The target is a head-tail adaptor protein from the Terrabacteria group.

Target sequence: MLTSDEMEAMRAVQSAAMPDSCTVKRLTVTSDGAGGQTDSWDTSATVNCRLGRLGSSGEERIIADRLAAVTPVLVTLPAGTDVGPHDRIEVDSRTFEVVAVLATGVWETARRVVCVEVQ

Starting minibinder sequence: SEFILEDLAELRKEVREAKEAKRKGEPADAIELLFDVINVGSDLMQAVANGEVDDLSDEEIEGLYDEIREYMADAVELLAQ

All structures and binding effects described here are predicted by computation, not measured in a laboratory.

Binder E32, in helix 2, forms a salt bridge with target R53. Would you label E32F a gain, a loss or neutral for predicted binding?

Result: Neutral. F32 lies against target R53, L54 and G55, and this broader contact may make up for the salt bridge. The starting design remains the parent sequence, the best so far, on which the next mutant is built.

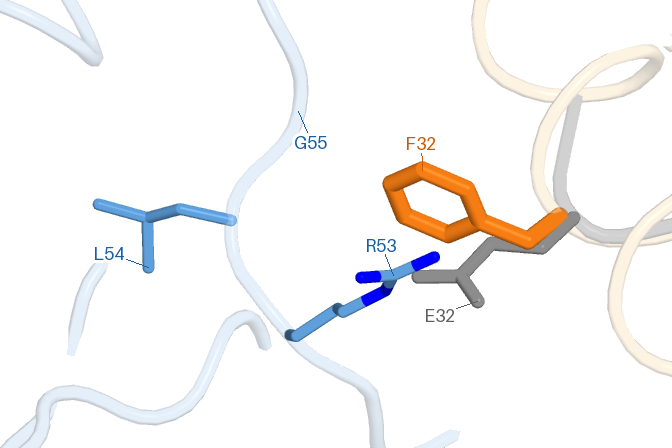
E32F beside target R53, L54 and G55, with the old side chain gray, the new one orange and target residues blue. The close-ups each come from a single predicted structure, whose polar contacts are dashed; only those that persist from model to model count as bonds in the text.

Binder Q46 hydrogen-bonds to the backbone of target V106 and rests on W107, while binder V76, in helix 3, meets target M10. By your estimate, does Q46L + V76M strengthen, weaken or preserve binding?

Result: Weakens it greatly, by this prediction. L46 touches target G105, V106 and W107, and M76 reaches A9, M10 and V13. Leucine's side chain cannot hydrogen-bond, and binder D36 also loses its bonds to target S56. These losses may contribute, though neither mutation is tested alone.

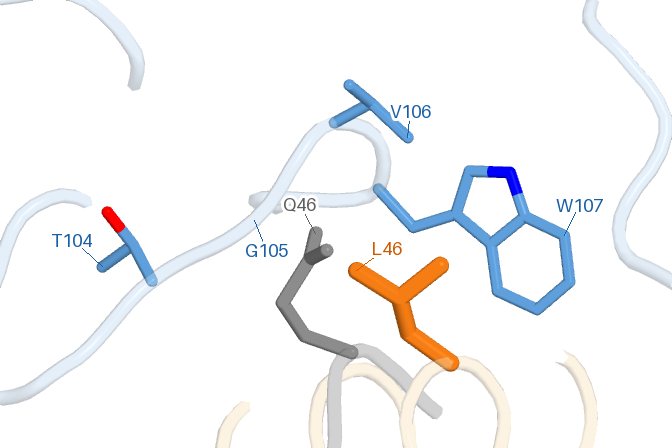
Q46L beside target T104 through W107.

Binder D43, in helix 2, pairs with the positive charge of target R112. Is the effect of D43F on predicted affinity enhancing, neutral or detrimental?

Result: Neutral. F43 only grazes target E59, A103, T104 and R112, which suggests that the salt bridge is dispensable.

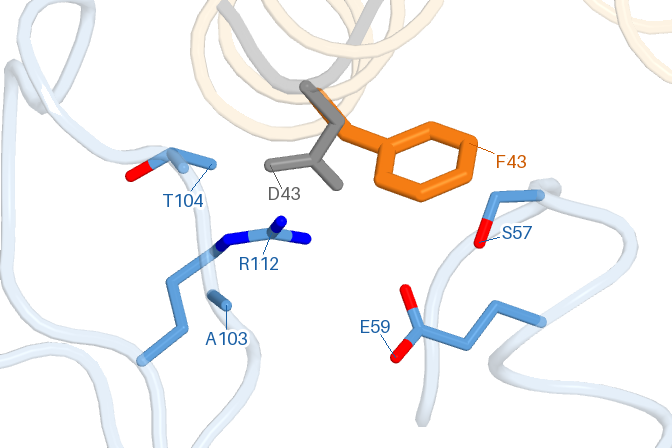
D43F among target E59, A103, T104 and R112.

Binder F3, in the opening loop, touches target G58 and I62. Binder D36, in helix 2, touches target G55 and hydrogen-bonds to S56, but lies near the like-charged E60. In which direction does F3Y + D36F push predicted binding?

Result: Upward, and this becomes the parent sequence. Y3 has no lasting contact, while F36 stays against target G55. Removing the repulsion between two acids may outweigh the lost hydrogen bonds, but the credit cannot be assigned to either mutation.

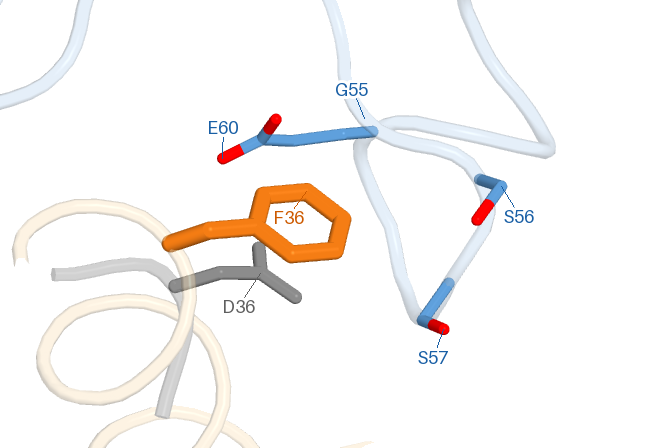
D36F beside target G55, S56, S57 and E60.

Binder E32 still has its salt bridge to target R53. Does E32V improve predicted recognition of the target?

Result: No, predicted recognition worsens sharply. V32 makes no stable contact, and binder F35 loses target M18 and T76. Valine probably lacks the reach to replace the salt bridge with surface contact, as phenylalanine seems to do.

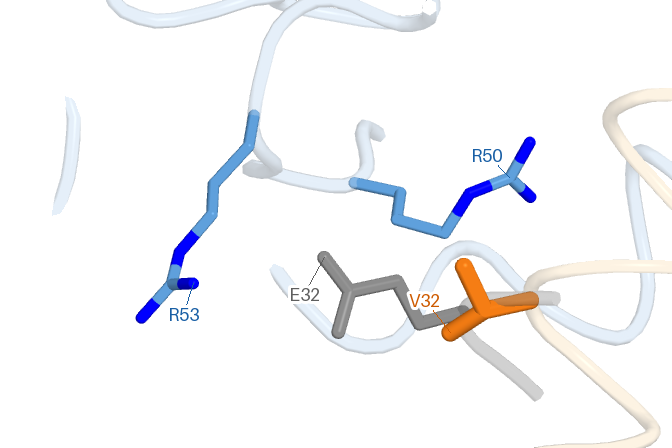
E32V near target R50 and R53.

Binder Q46 now leans on target W107, and binder A80, late in helix 3, brushes target V13. Is Q46S + A80Q a gain, a loss or neutral for modelled binding?

Result: A large loss. S46 keeps contact with target W107 and Q80 meets V13, but binder F35 and F36 both shed contacts. Poorer seating of helix 2 is a possible cause, and either mutation could be responsible.

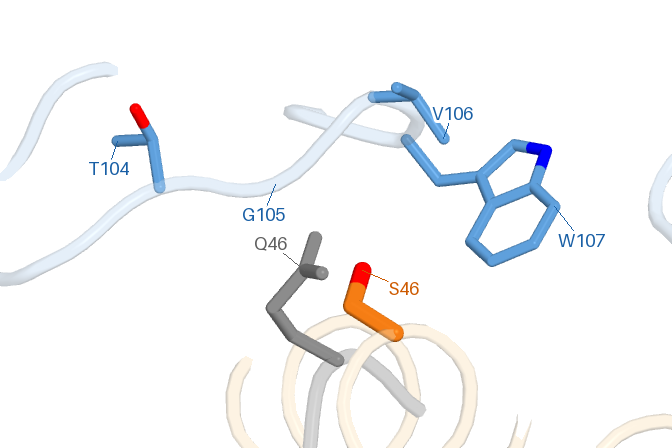
Q46S beside target T104 through W107.

Binder I31, in helix 2, sits against target R50. Would you expect I31T to strengthen, weaken or preserve binding?

Result: Strengthens it, by this prediction, and T31 joins the parent sequence. It still touches target R50, but the binder shifts, bringing its Y3 onto target G58 and its D7 onto S57 and the G58 backbone, while some helix 2 contacts lapse. A smaller, polar side chain may suit the neighboring arginine and allow this new seating.

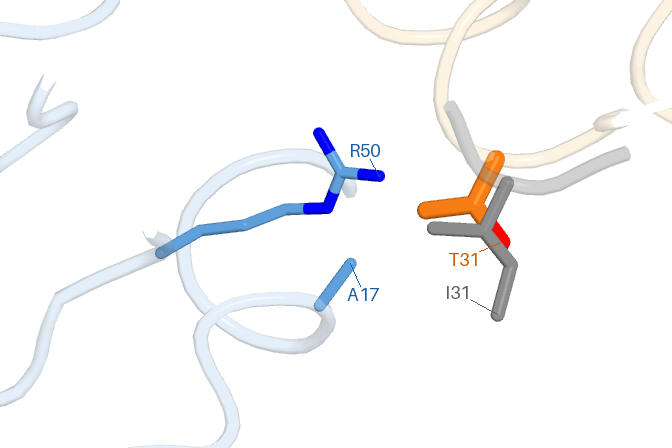
I31T near target A17 and R50.

Binder E6, in helix 1, just reaches target R61. How would you classify the effect of E6D on computed affinity: enhancing, neutral or detrimental?

Result: Strongly detrimental. D6 keeps the charge but is one carbon shorter and has no regular partner. Farther away, binder L34, I38 and M45 lose hydrophobic contacts. The faint local contact hardly explains so large an effect.

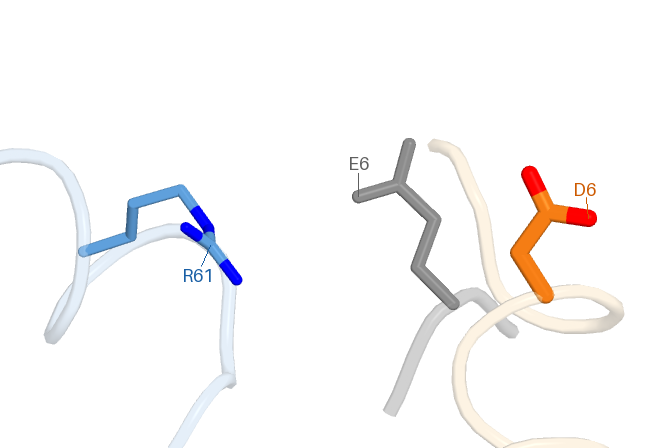
E6D near target R61.

Binder T31 touches target R50, and binder S42, in helix 2, hydrogen-bonds to the backbone of target W107. Which way does T31P + S42G move predicted binding?

Result: Steeply downward. P31 loses hold of the target, and G42 only skims target W107. Proline lacks a backbone hydrogen-bond donor and may distort helix 2, although this pair does not isolate its effect.

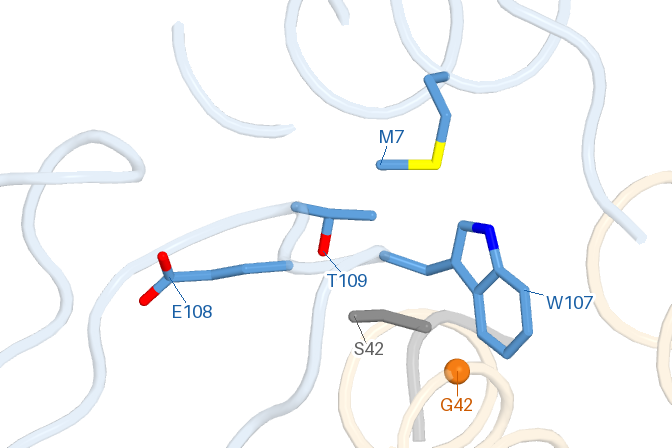
S42G among target M7, W107, E108 and T109.

In helix 2, binder F35 contacts target Q14, A17, R50 and T76, while binder M45 nestles among target M1, L2, M7 and W107. Does F35A + M45I confer better predicted recognition?

Result: No, it is predicted to be far worse. The binder can no longer be placed reliably on the target, so there are no new contacts to read. Removing a large ring and replacing a flexible chain with a branched one plausibly disrupts one or both hydrophobic anchors.

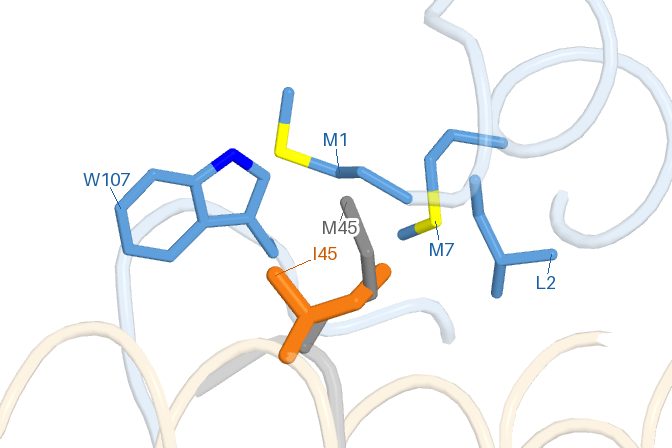
M45I with target M1, L2, M7 and W107.

The parent sequence retains F35 against target Q14, A17, R50 and T76, and S42 bonded to the target W107 backbone. Would you call F35T + S42F a gain, a loss or neutral for predicted binding?

Result: A large loss. T35 keeps only target Q14 and R50, while F42 spreads over M7, M10, R11, W107 and T109. Added contact need not mean a better fit: the new ring may crowd the interface, the old one may be missed, or both.

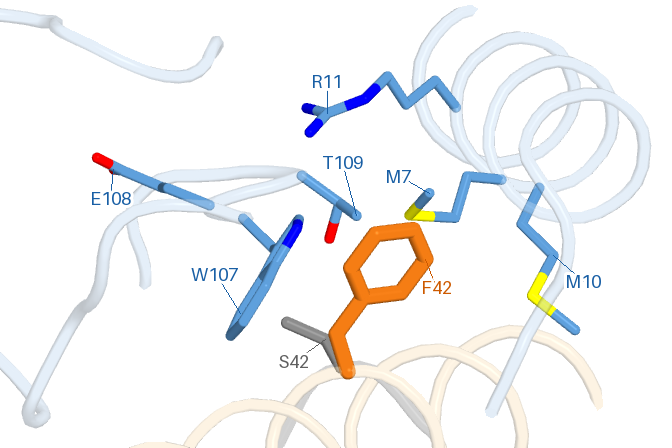
S42F among target M7, M10, R11, W107 and T109.

Binder Y3 lies along target G58, E59 and I62, and binder E6 lightly touches target R61. What is your best estimate for Y3N + E6Y: is binding strengthened, weakened or preserved?

Result: Preserved, according to the prediction. N3 has no consistent partner, but Y6 contacts target G58 and hydrogen-bonds to R61. One tyrosine may be standing in for the other. The parent sequence is unchanged.

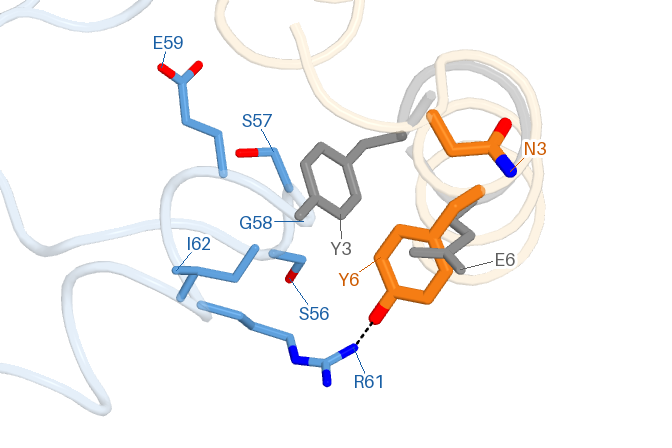
Y3N + E6Y near target G58, E59, R61 and I62.

Binder M45 fits among target M1, L2, M7 and W107. Is M45Y enhancing, neutral or detrimental for modelled affinity?

Result: Detrimental. Y45 keeps all of these except target M1, but binder S42 and Q46 lose their hydrogen bonds to the target backbone. The bulky, rigid ring probably adapts to this pocket less well than methionine.

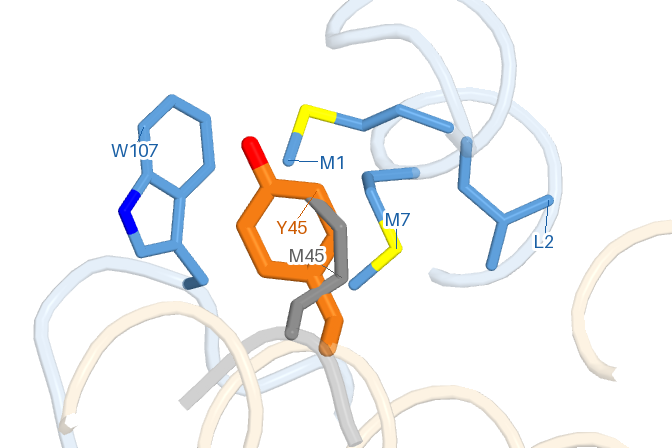
M45Y among target M1, L2, M7 and W107.

Binder S42 bonds to the backbone of target W107, and binder Y65, in helix 3, covers target M1 and L2. In which direction does S42G + Y65F push computed binding?

Result: Upward, and both mutations enter the parent sequence. G42 grazes target M10 and W107, and F65 keeps M1 and L2. Binder Q46 gains a hydrogen bond to the target W107 backbone, and binder V48 reaches target M1. Glycine may let the helix settle closer, and phenylalanine may suit its nonpolar neighbors, but their shares are unresolved. The gain also points toward proline as the trouble in T31P + S42G.

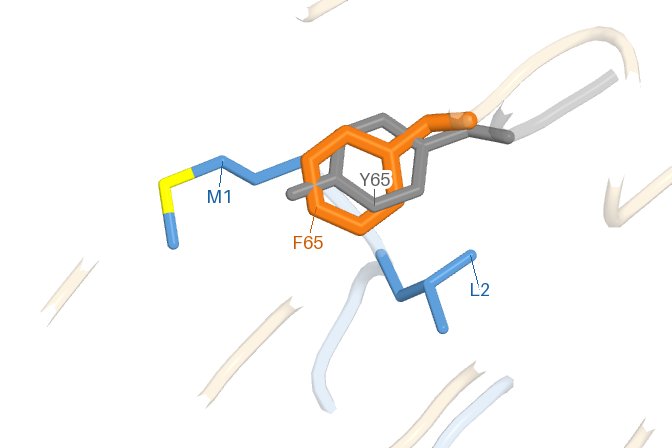
Y65F beside target M1 and L2.

Binder I38, midway along helix 2, contacts target M10, V13, Q14 and T109. Is I38M predicted to improve recognition of the target?

Result: No, predicted recognition worsens. M38 keeps target M10, V13 and Q14 but trades packing against T109 for a backbone hydrogen bond, and binder Q46 loses its bond to target V106. Isoleucine's compact, branched shape may position the helix better.

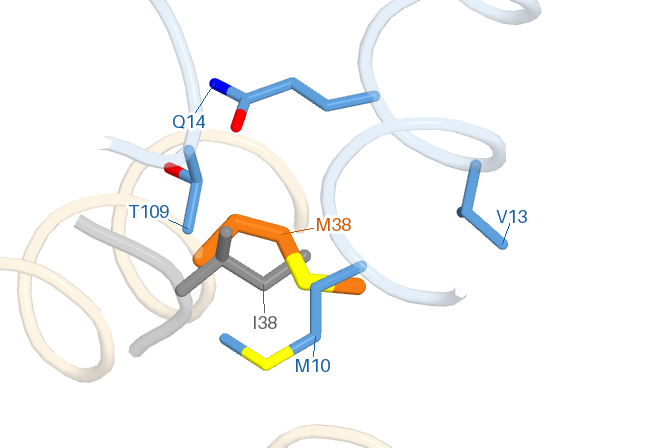
I38M among target M10, V13, Q14 and T109.

Binder Y3 rests against target G58, E59 and I62. Which label fits the predicted binding of Y3E: gain, loss or neutral?

Result: Loss, and a large one. E3 hydrogen-bonds to the backbone of target E59 but brings a negative charge close to that same acid. Repulsion, along with the missing ring, likely outweighs the bond.

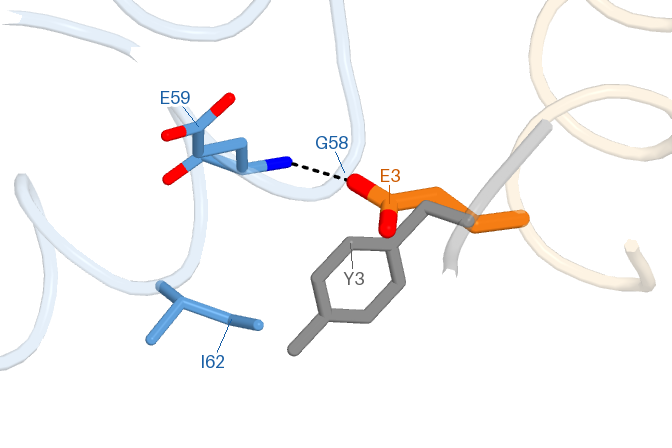
Y3E beside target G58, E59 and I62.

Binder Y3 again starts on target G58, E59 and I62, while binder G41, in helix 2, makes slight contact with target L2 and M10. Do you expect Y3R + G41F to strengthen, weaken or preserve binding?

Result: Weakens it severely, as modelled. R3 retains only target E59, and F41 presses on L2 and M10. Binder R69 loses target L2 and E6, and binder L34 loses V13. Bulk at 41 may wedge the surfaces apart, though losing the tyrosine could matter too.

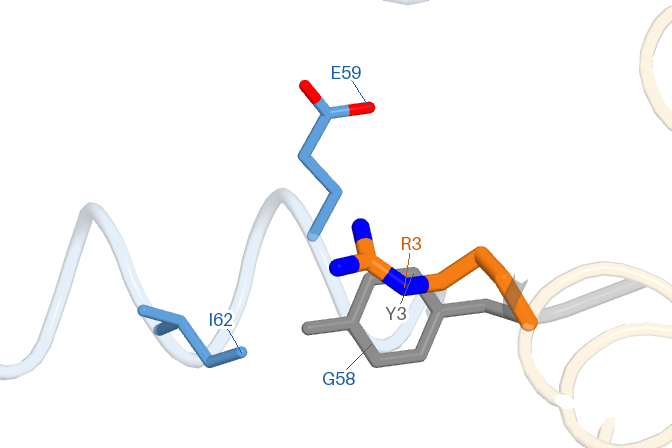
Y3R beside target G58, E59 and I62.

Binder F36 now lies against target S56. Would you class F36M as enhancing, neutral or detrimental for predicted affinity?

Result: Neutral, so F36 stays. M36 makes only glancing contact with target S56, suggesting that this position does not need a ring and accepts another uncharged side chain.

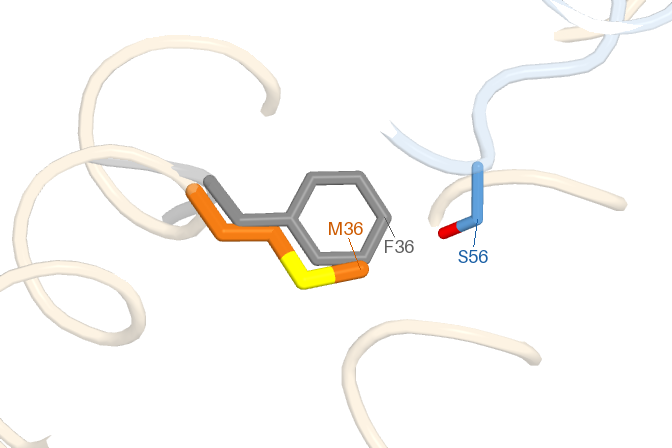
F36M beside target S56.

Binder F65 covers target M1 and L2, while binder V76 now has no persistent target contact. Where does F65Y + V76I take predicted binding?

Result: Nowhere; it stays about level. Y65 touches the same residues, and I76 finds no partner. This hints that glycine matters more in the gain from S42G + Y65F, although V76I keeps the comparison from being clean.

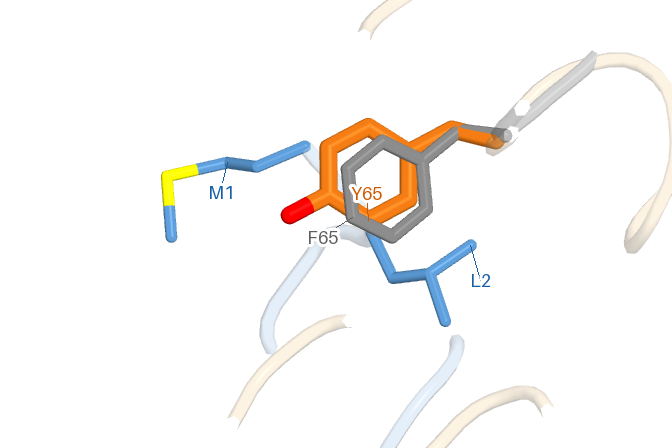
F65Y beside target M1 and L2.

The best design overall carries F3Y + I31T + D36F + S42G + Y65F. It has a confidently modelled interface and is predicted to bind far better than the starting design.

Final sequence: SEYILEDLAELRKEVREAKEAKRKGEPADATELLFFVINVGGDLMQAVANGEVDDLSDEEIEGLFDEIREYMADAVELLAQ

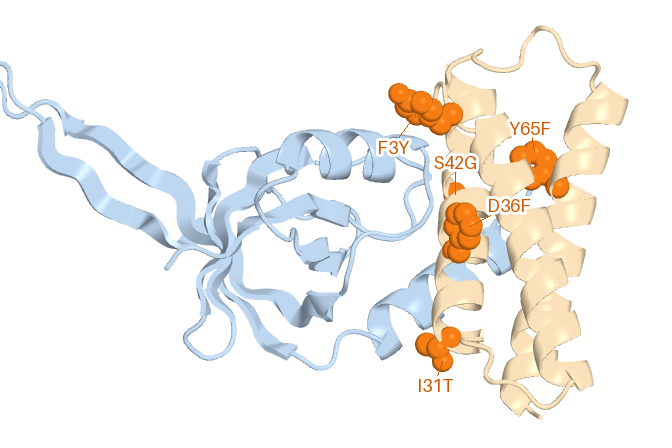
The whole final complex, with the target pale blue, the binder pale orange and the side chains that differ from the start as orange spheres.

The predictions favor a binder whose helix 2 carries the interface with well-fitted hydrophobic side chains: an aromatic F35 against target A17 and R50, a branched I38 against M10, V13, Q14 and T109, and a flexible M45 among M1, L2, M7 and W107. Amides add hydrogen bonds, from binder N39 to target Q14 and from binder Q46 to the backbone of V106 and W107. Small residues appear to suit binder positions 41 and 42, threonine suits 31, and phenylalanine or methionine suits 36.

On either side, the favored design covers target M1 and L2 with a ring at binder position 65, pairs binder R69 with target E6, and places a tyrosine at binder position 3, or perhaps 6, near target G58. The predictions argue against an acid at binder position 3, aspartate at 6, valine at 32, methionine at 38 and tyrosine at 45. With less certainty, because the mutations come in pairs, they also discourage proline at 31, a smaller residue at 35, an acid at 36, bulk at 41 or 42, and giving up the glutamine at 46.